Reshaping a nanobody against a Pyrobaculum ABC transporter-related protein

The surface this nanobody covers is a patch of helices and loops, mixing hydrophobic and charged side chains, on an ABC transporter-related protein from Pyrobaculum. Every structure and every binding effect described here comes from computation, not experiment.

The target, possibly one domain of the protein: MSAVLEVRGVYKRFGGVVALEDVSLAVAPGEVVAVVGPNGSGKTTLVNVISGYVAPDRGSVLLEGRDITRWSAERRVRAGVVRSFQFPLLFPNLTVEENLRVAASGLKPYTLGEVDRRVVEEALHLFDLEAVRRRRVTELSEGHRKLLDVALAFVFKPKVVLLDEPTSSVSSQEKFAVMEKIVEVVKKSGASAVVVEHDLEVVKKFTDRVVQMMAGRVVKVAKTAEWSHD

The starting nanobody: QVQLQESGGGLVQAGGSLRLSCAASGTAVSDYPMGWYRQAPGKQREWVAGIFNEDLTLYADFVKGRFTISRDNAKNTVFLQMNSLKPEDTAVYYCNRINLFIPGGEEPWGKGTQVTVSS

Computed backbone of the complex, before any changes:
Amino acid sequence: MSAVLEVRGVYKRFGGVVALEDVSLAVAPGEVVAVVGPNGSGKTTLVNVISGYVAPDRGSVLLEGRDITRWSAERRVRAGVVRSFQFPLLFPNLTVEENLRVAASGLKPYTLGEVDRRVVEEALHLFDLEAVRRRRVTELSEGHRKLLDVALAFVFKPKVVLLDEPTSSVSSQEKFAVMEKIVEVVKKSGASAVVVEHDLEVVKKFTDRVVQMMAGRVVKVAKTAEWSHD
Amino acid sequence: QVQLQESGGGLVQAGGSLRLSCAASGTAVSDYPMGWYRQAPGKQREWVAGIFNEDLTLYADFVKGRFTISRDNAKNTVFLQMNSLKPEDTAVYYCNRINLFIPGGEEPWGKGTQVTVSS
């Protein structure tokens, strides 16, 4: 199997607006793929299609060769396609540890069984969150908030993690450390990642391949080392 | 096929208490995280409280210390005990399954139960 995730000829329209037009991409095992482009280029819609938040009008999405195009977002999470969780799982008044416990409560379908505390401890360790585990989300730096967002996704042990601007609003000084930690965890876990990113310096330093989008279409695909946005 | 019937609302003075009930059919309240949500006129529905695995209970800041969520699996019912009520708690209250993978809860919603807190 040469790809863990494939998007094949995906189209998506919202009313009169074409958001995606014949979009294809493939992600290899262990690969970190950047998706770049201006606002309105289709980047977020593509992530929504892959995660199952939005159904494509045409085309397919495959996970390890299996067609998941019509699967619910929940079924995709349980099969290993996990988007970073920003709002439904992050409650401002809950601590880092409490947010991780909520995510872990979703690991077993059809049961409200015991939370495996080892899963919570592993996430705290992998993402360097031990020192802030008792802090509330509102007390975190933007860098720690982004790490927690990704840590919540990793509770589900993804095969492919979908990251939507993981360094947005993070200071220039923190964003590289945040992205370095995320990529380190992705690589160590054997997962692959699709990263929507606006910061081209982050893309150049931390990703393996770039998929450049414009007006709902893929216009360039290149290894990051050989890529030029100009 | 999933039906949720909220009850127990009413008019109460500030400082008072109410206990809301949510009878479920077509789903077991023991099989999913369950939550209470509320919607004031002109506002979006917002999460209030949830009960998760191991009976972990969590609350929005604006109700913490005043509200208590619980469930009775044998009666397939979820409860919200509301104490020290404030005029700001005035809303229609809904119960639903909490979807950890999609924000906003699942269709269908029940009719809700009106809680009105007078000053």

Numbering runs sequentially along each chain, not by an antibody scheme. Swaps are always in the binder, and each step is made on, and compared with, the best design so far.

1. In CDR1, binder S30 only grazes target L112. Does S30E raise binding? Prediction: It does. The glutamate finds no lasting partner on the target, so the contacts do not explain the gain. S30E is carried forward.

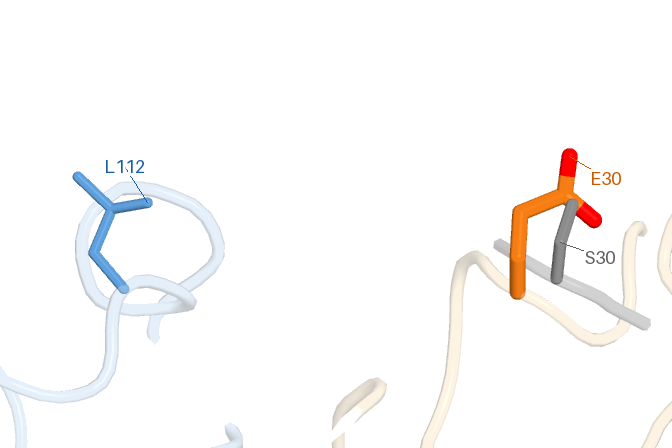
S30E near target L112, with the old side chain gray, the new one orange and target residues blue. Throughout, dashed lines are the polar contacts of just the one model drawn; some don't hold up in repeat predictions, and the text doesn't count them.

2. In CDR2, binder L56 rests on target R101 and binder L58 on target L94 and E98; in CDR3, binder L100 lies against target F87. What does L56T/L58T/L100F do to binding? Prediction: It weakens binding greatly. No reliable bound arrangement emerges. Two small, polar threonines may give up needed hydrophobic contact, or the phenylalanine may crowd its site. The swaps are dropped.

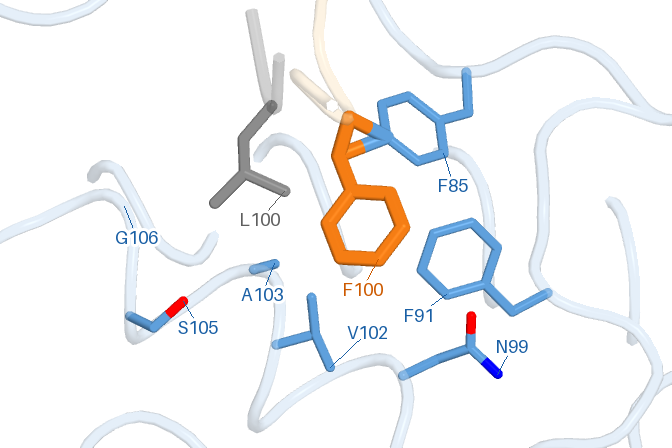
L100F among target F91, V102, A103 and S105.

3. Binder Y59 in CDR2 brushes target L94, while in CDR3 binder L100 meets target F87 and binder I102 meets target Y53 and A73. Does the Y59L/L100V/I102F variant retain less affinity? Prediction: Yes, far less. Binder L59 has no stable contact, V100 moves onto target V102, and F102 loses target A73 and only skims Y53. Binder P103 picks up target L90. The rigid ring may fit poorly at 102, but the blame cannot be divided, and nothing is kept.

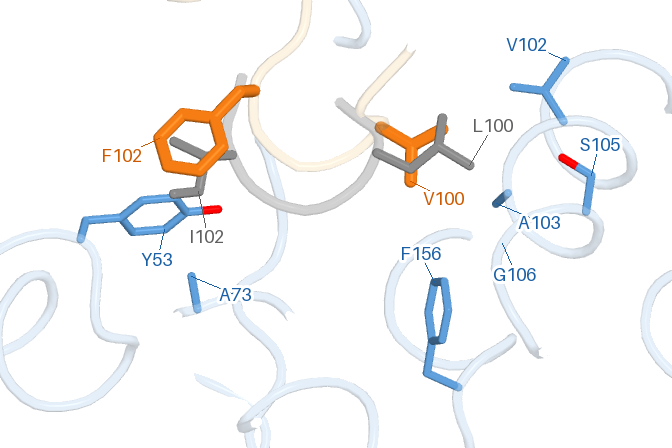
L100V/I102F with target Y53, A73, V102 and F156.

4. Binder I102 sits against target Y53 and A73, while E106 and E107, further along CDR3, have no regular partners. Does the I102L/E106Q/E107W variant hold the target more tightly? Prediction: Seemingly yes. The leucine keeps both contacts, and Q106 and W107 make none that last. A subtly better fit or the loss of two negative charges could be responsible. All three swaps join S30E in the best design so far.

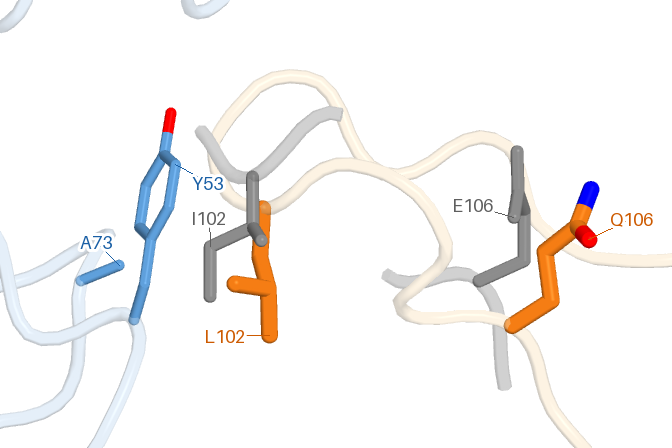
I102L/E106Q with target Y53 and A73.

5. Binder P33 in CDR1 lightly touches target Y110; binder N99 and G104 in CDR3 have no settled contacts. Might P33F/N99D/G104P make this a weaker binder? Prediction: Yes, a weaker one. Binder F33 reaches target F91 and V102, P104 meets target L90, and D99 stays unengaged. The binder shifts and makes other new contacts, but its F52 loses target F91 and V102, and its L102 loses target Y53. The new ring seems to take over the place of F52. The set is discarded.

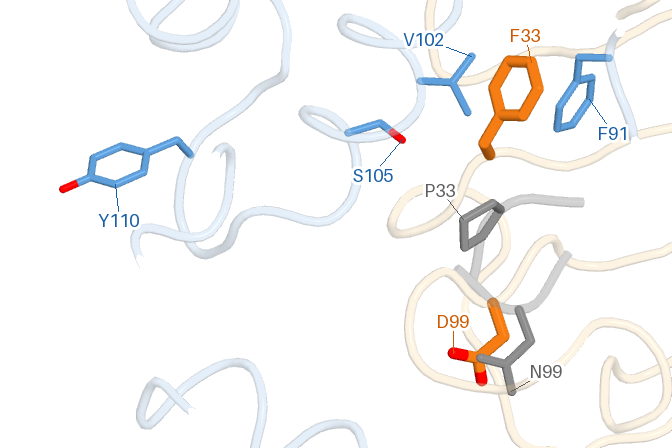
P33F/N99D with target F91, V102, S105 and Y110.

6. Binder D31 in CDR1 skims target Y110, and binder N99 and G104 lack steady partners. Does D31E/N99D/G104P make the binder stickier? Prediction: No, about equally sticky. Binder E31 grazes target Y110 and T111, P104 again meets target L90, and F101 adds target A73. The CDR3 pair appears tolerable, which casts suspicion on P33F in step 5. The best design so far stands.

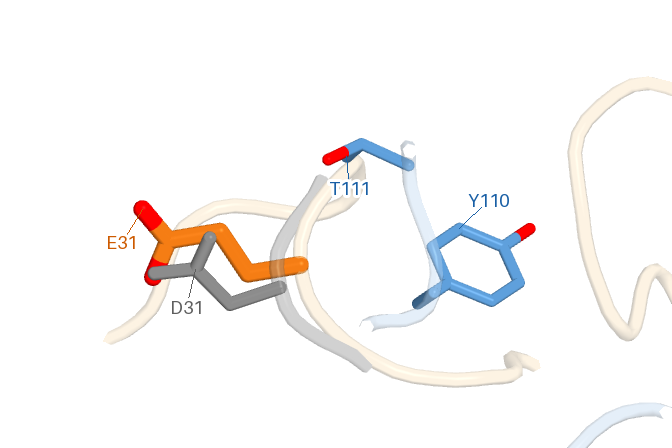
D31E beside target Y110 and T111.

7. Binder N53 in CDR2 hydrogen-bonds to the backbone of target G113, binder L58 covers target L94 and E98, and binder L100 now rests on target V102. Does N53M/L58V/L100I raise binding? Prediction: It doesn't; it lowers it sharply. Binder M53 leans on target L112 without the hydrogen bond, the shorter V58 keeps only target L94, and I100 touches target V102 and A103. The binder moves, and its F101 loses target E74. The lost CDR2 contacts are a plausible cause, and the swaps are set aside.

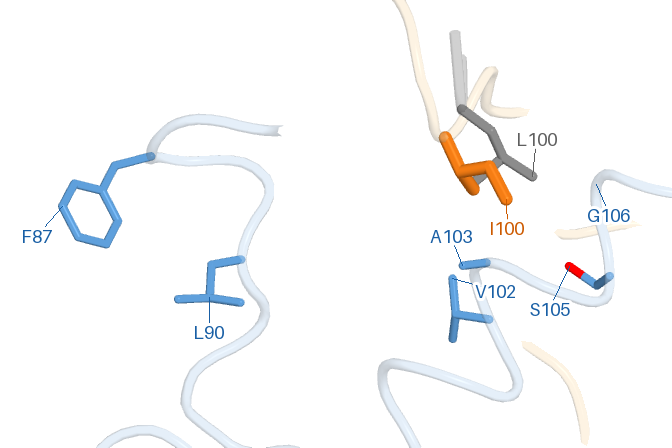
L100I among target F87, L90, V102 and A103.

8. Binder E30, D31 and Y32 each make only glancing contact with target Y110. What does E30G/D31E/Y32N do to binding? Prediction: It weakens binding severely. All three positions lose touch with the target, and the binder sits differently. Such faint contacts hardly account for the drop; perhaps adding a flexible glycine and removing an aromatic ring unsettles CDR1. None is retained.

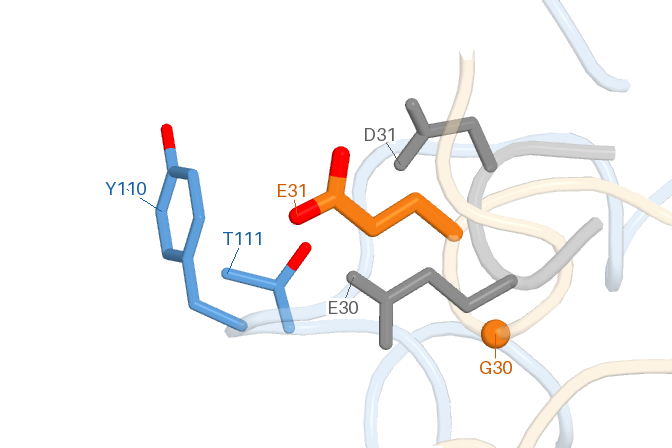
E30G/D31E near target Y110 and T111.

9. Binder P33 just reaches target Y110. Does the variant with P33F alone retain less affinity? Prediction: Yes, it retains less. The phenylalanine lies against target S105, G106 and Y110, so more contact need not mean better predicted binding. Since the ring has different neighbours than in step 5, the common cause may be its bulk or the loss of proline's restraint on the backbone. Proline stays.

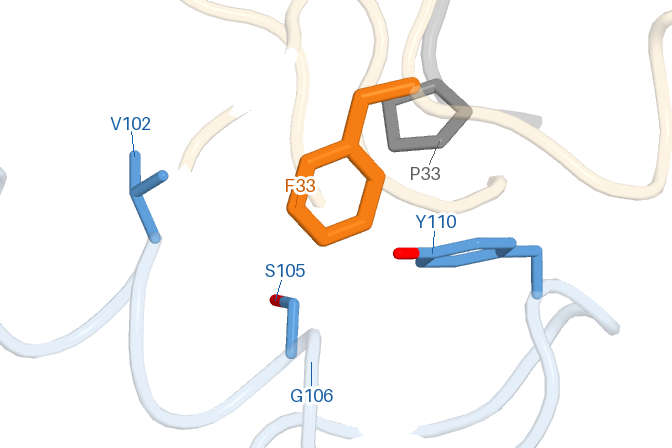
P33F against target V102, S105, G106 and Y110.

10. The side chain of binder N53 is polar, and the residue hydrogen-bonds to the backbone of target G113. With N53M alone, does the binder hold on more tightly? Prediction: Seemingly not; its grip loosens drastically. The complex has no dependable modelled arrangement. Methionine cannot replace the hydrogen bonding of an amide, which probably helps position CDR2, and this swap could by itself account for step 7. Asparagine stays.

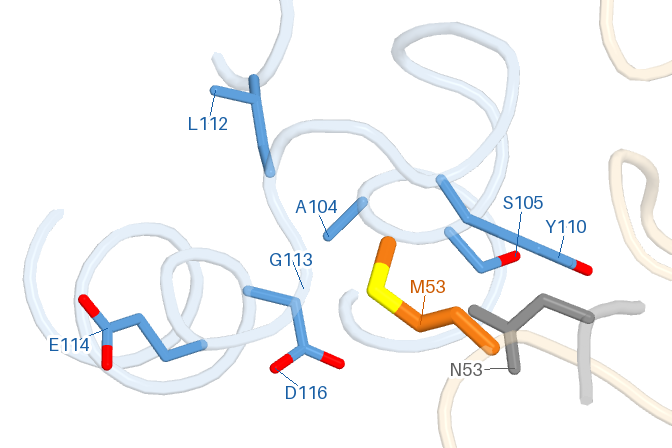
N53M near target L112, G113 and E114.

11. Binder P33 brushes target Y110, binder L100 meets target V102, and binder F101 nestles against target E74, V77 and F156. Might P33I/L100F/F101W make this a weaker binder? Prediction: Yes, much weaker. Binder I33 meets target V102 and S105; F100 meets target L90, V102 and A103; and W101 keeps target F156 but trades E74 and V77 for F85 and A103. The binder is displaced, its framework W47 losing target L94 and its F52 losing target F91. Three larger side chains may together be too much for this surface. The variant is dropped.

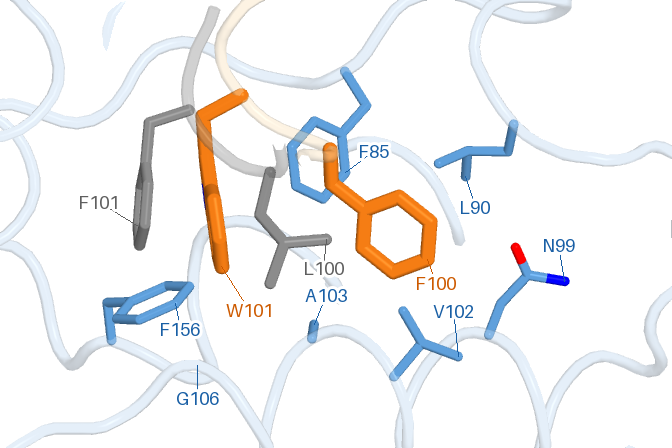
L100F/F101W with target F85, L90, V102, A103 and F156.

12. Binder E30 and Y32 graze target Y110, and binder L100 sits on target V102. Does E30L/Y32S/L100V make the binder stickier? Prediction: No, less sticky. The swapped positions keep much the same partners, while binder F101 gains target G106 and binder P103 loses target Y53. The contacts offer little explanation, though the changes at 30 and 32 echo step 8, and L100V echoes step 3. These swaps are left behind.

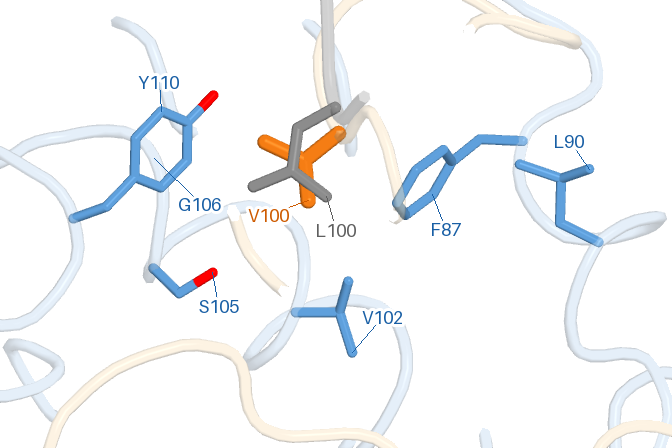
L100V among target F87, L90, V102 and S105.

13. Binder I51 in CDR2 and N99 in CDR3 have no consistent target contact, whereas binder F101 touches target E74, V77 and F156. Does I51S/N99S/F101L raise binding? Prediction: It doesn't; it lowers it greatly. Neither serine engages. Binder L101 meets target F85 and F156 but releases V77 and E74, the latter passing to binder L102. Leucine may fill the site less well, or a polar serine at 51 may loosen the nanobody's own core. Nothing carries forward.

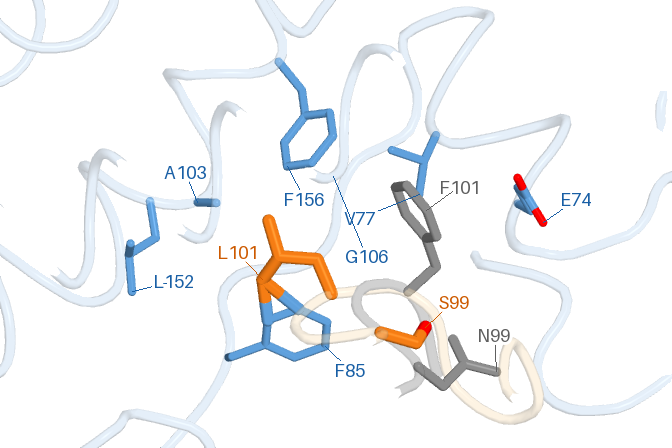
N99S/F101L with target E74, V77, F85 and F156.

14. Binder T57 in CDR2 has no lasting contact with the target. What does T57I do to binding? Prediction: Nothing notable; binding holds steady. Binder L56 adds target V102 and binder F101 adds target G106, but the isoleucine itself remains out of contact, which probably explains its small effect. It is not adopted.

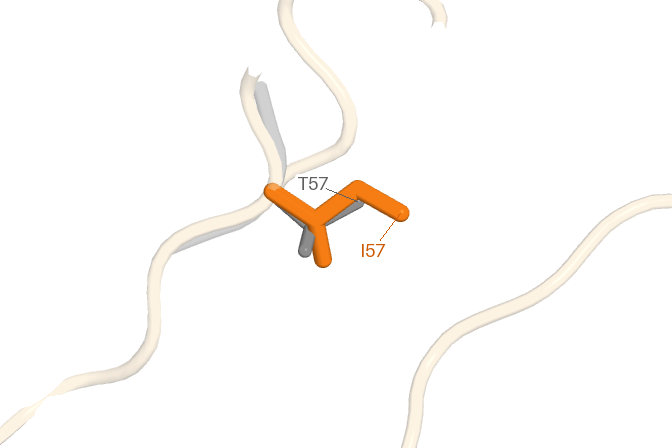
T57I, with no target residue close enough to be drawn.

The best design overall is that of step 4, S30E/I102L/E106Q/E107W. It is predicted to bind far better than the start, with moderate confidence in the modelled interface.

Its sequence: QVQLQESGGGLVQAGGSLRLSCAASGTAVEDYPMGWYRQAPGKQREWVAGIFNEDLTLYADFVKGRFTISRDNAKNTVFLQMNSLKPEDTAVYYCNRINLFLPGGQWPWGKGTQVTVSS

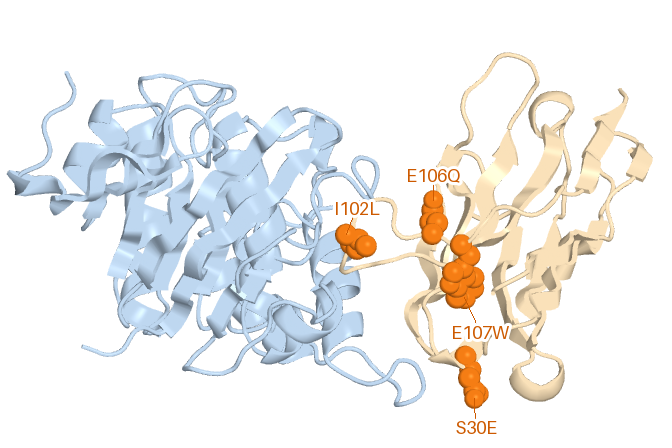
The whole final complex, with the target pale blue, the binder pale orange and the side chains that differ from the start as orange spheres.

So what does this target want? The predictions favor a largely hydrophobic face with a few polar anchors. Binder W47 and F52 lay aromatic rings on target F91, reaching L94 and V102 respectively, while binder L56 and L58 cover target R101, L94 and E98. Binder D61 forms a salt bridge with target R136. The clearest polar preference is asparagine at binder 53, bonded to the target's backbone.

In CDR3, the predictions favor leucine at 100 against target V102, phenylalanine at 101 against target E74, V77 and F156, and leucine at 102 against target Y53 and A73, although these positions were only changed in combinations. Away from the main contacts, they favor glutamate at 30 and, as part of one set, Q106 and W107. They argue against methionine at 53 and phenylalanine at 33 and, less directly, against shortening L58, replacing Y32 or putting larger rings at 100 to 102.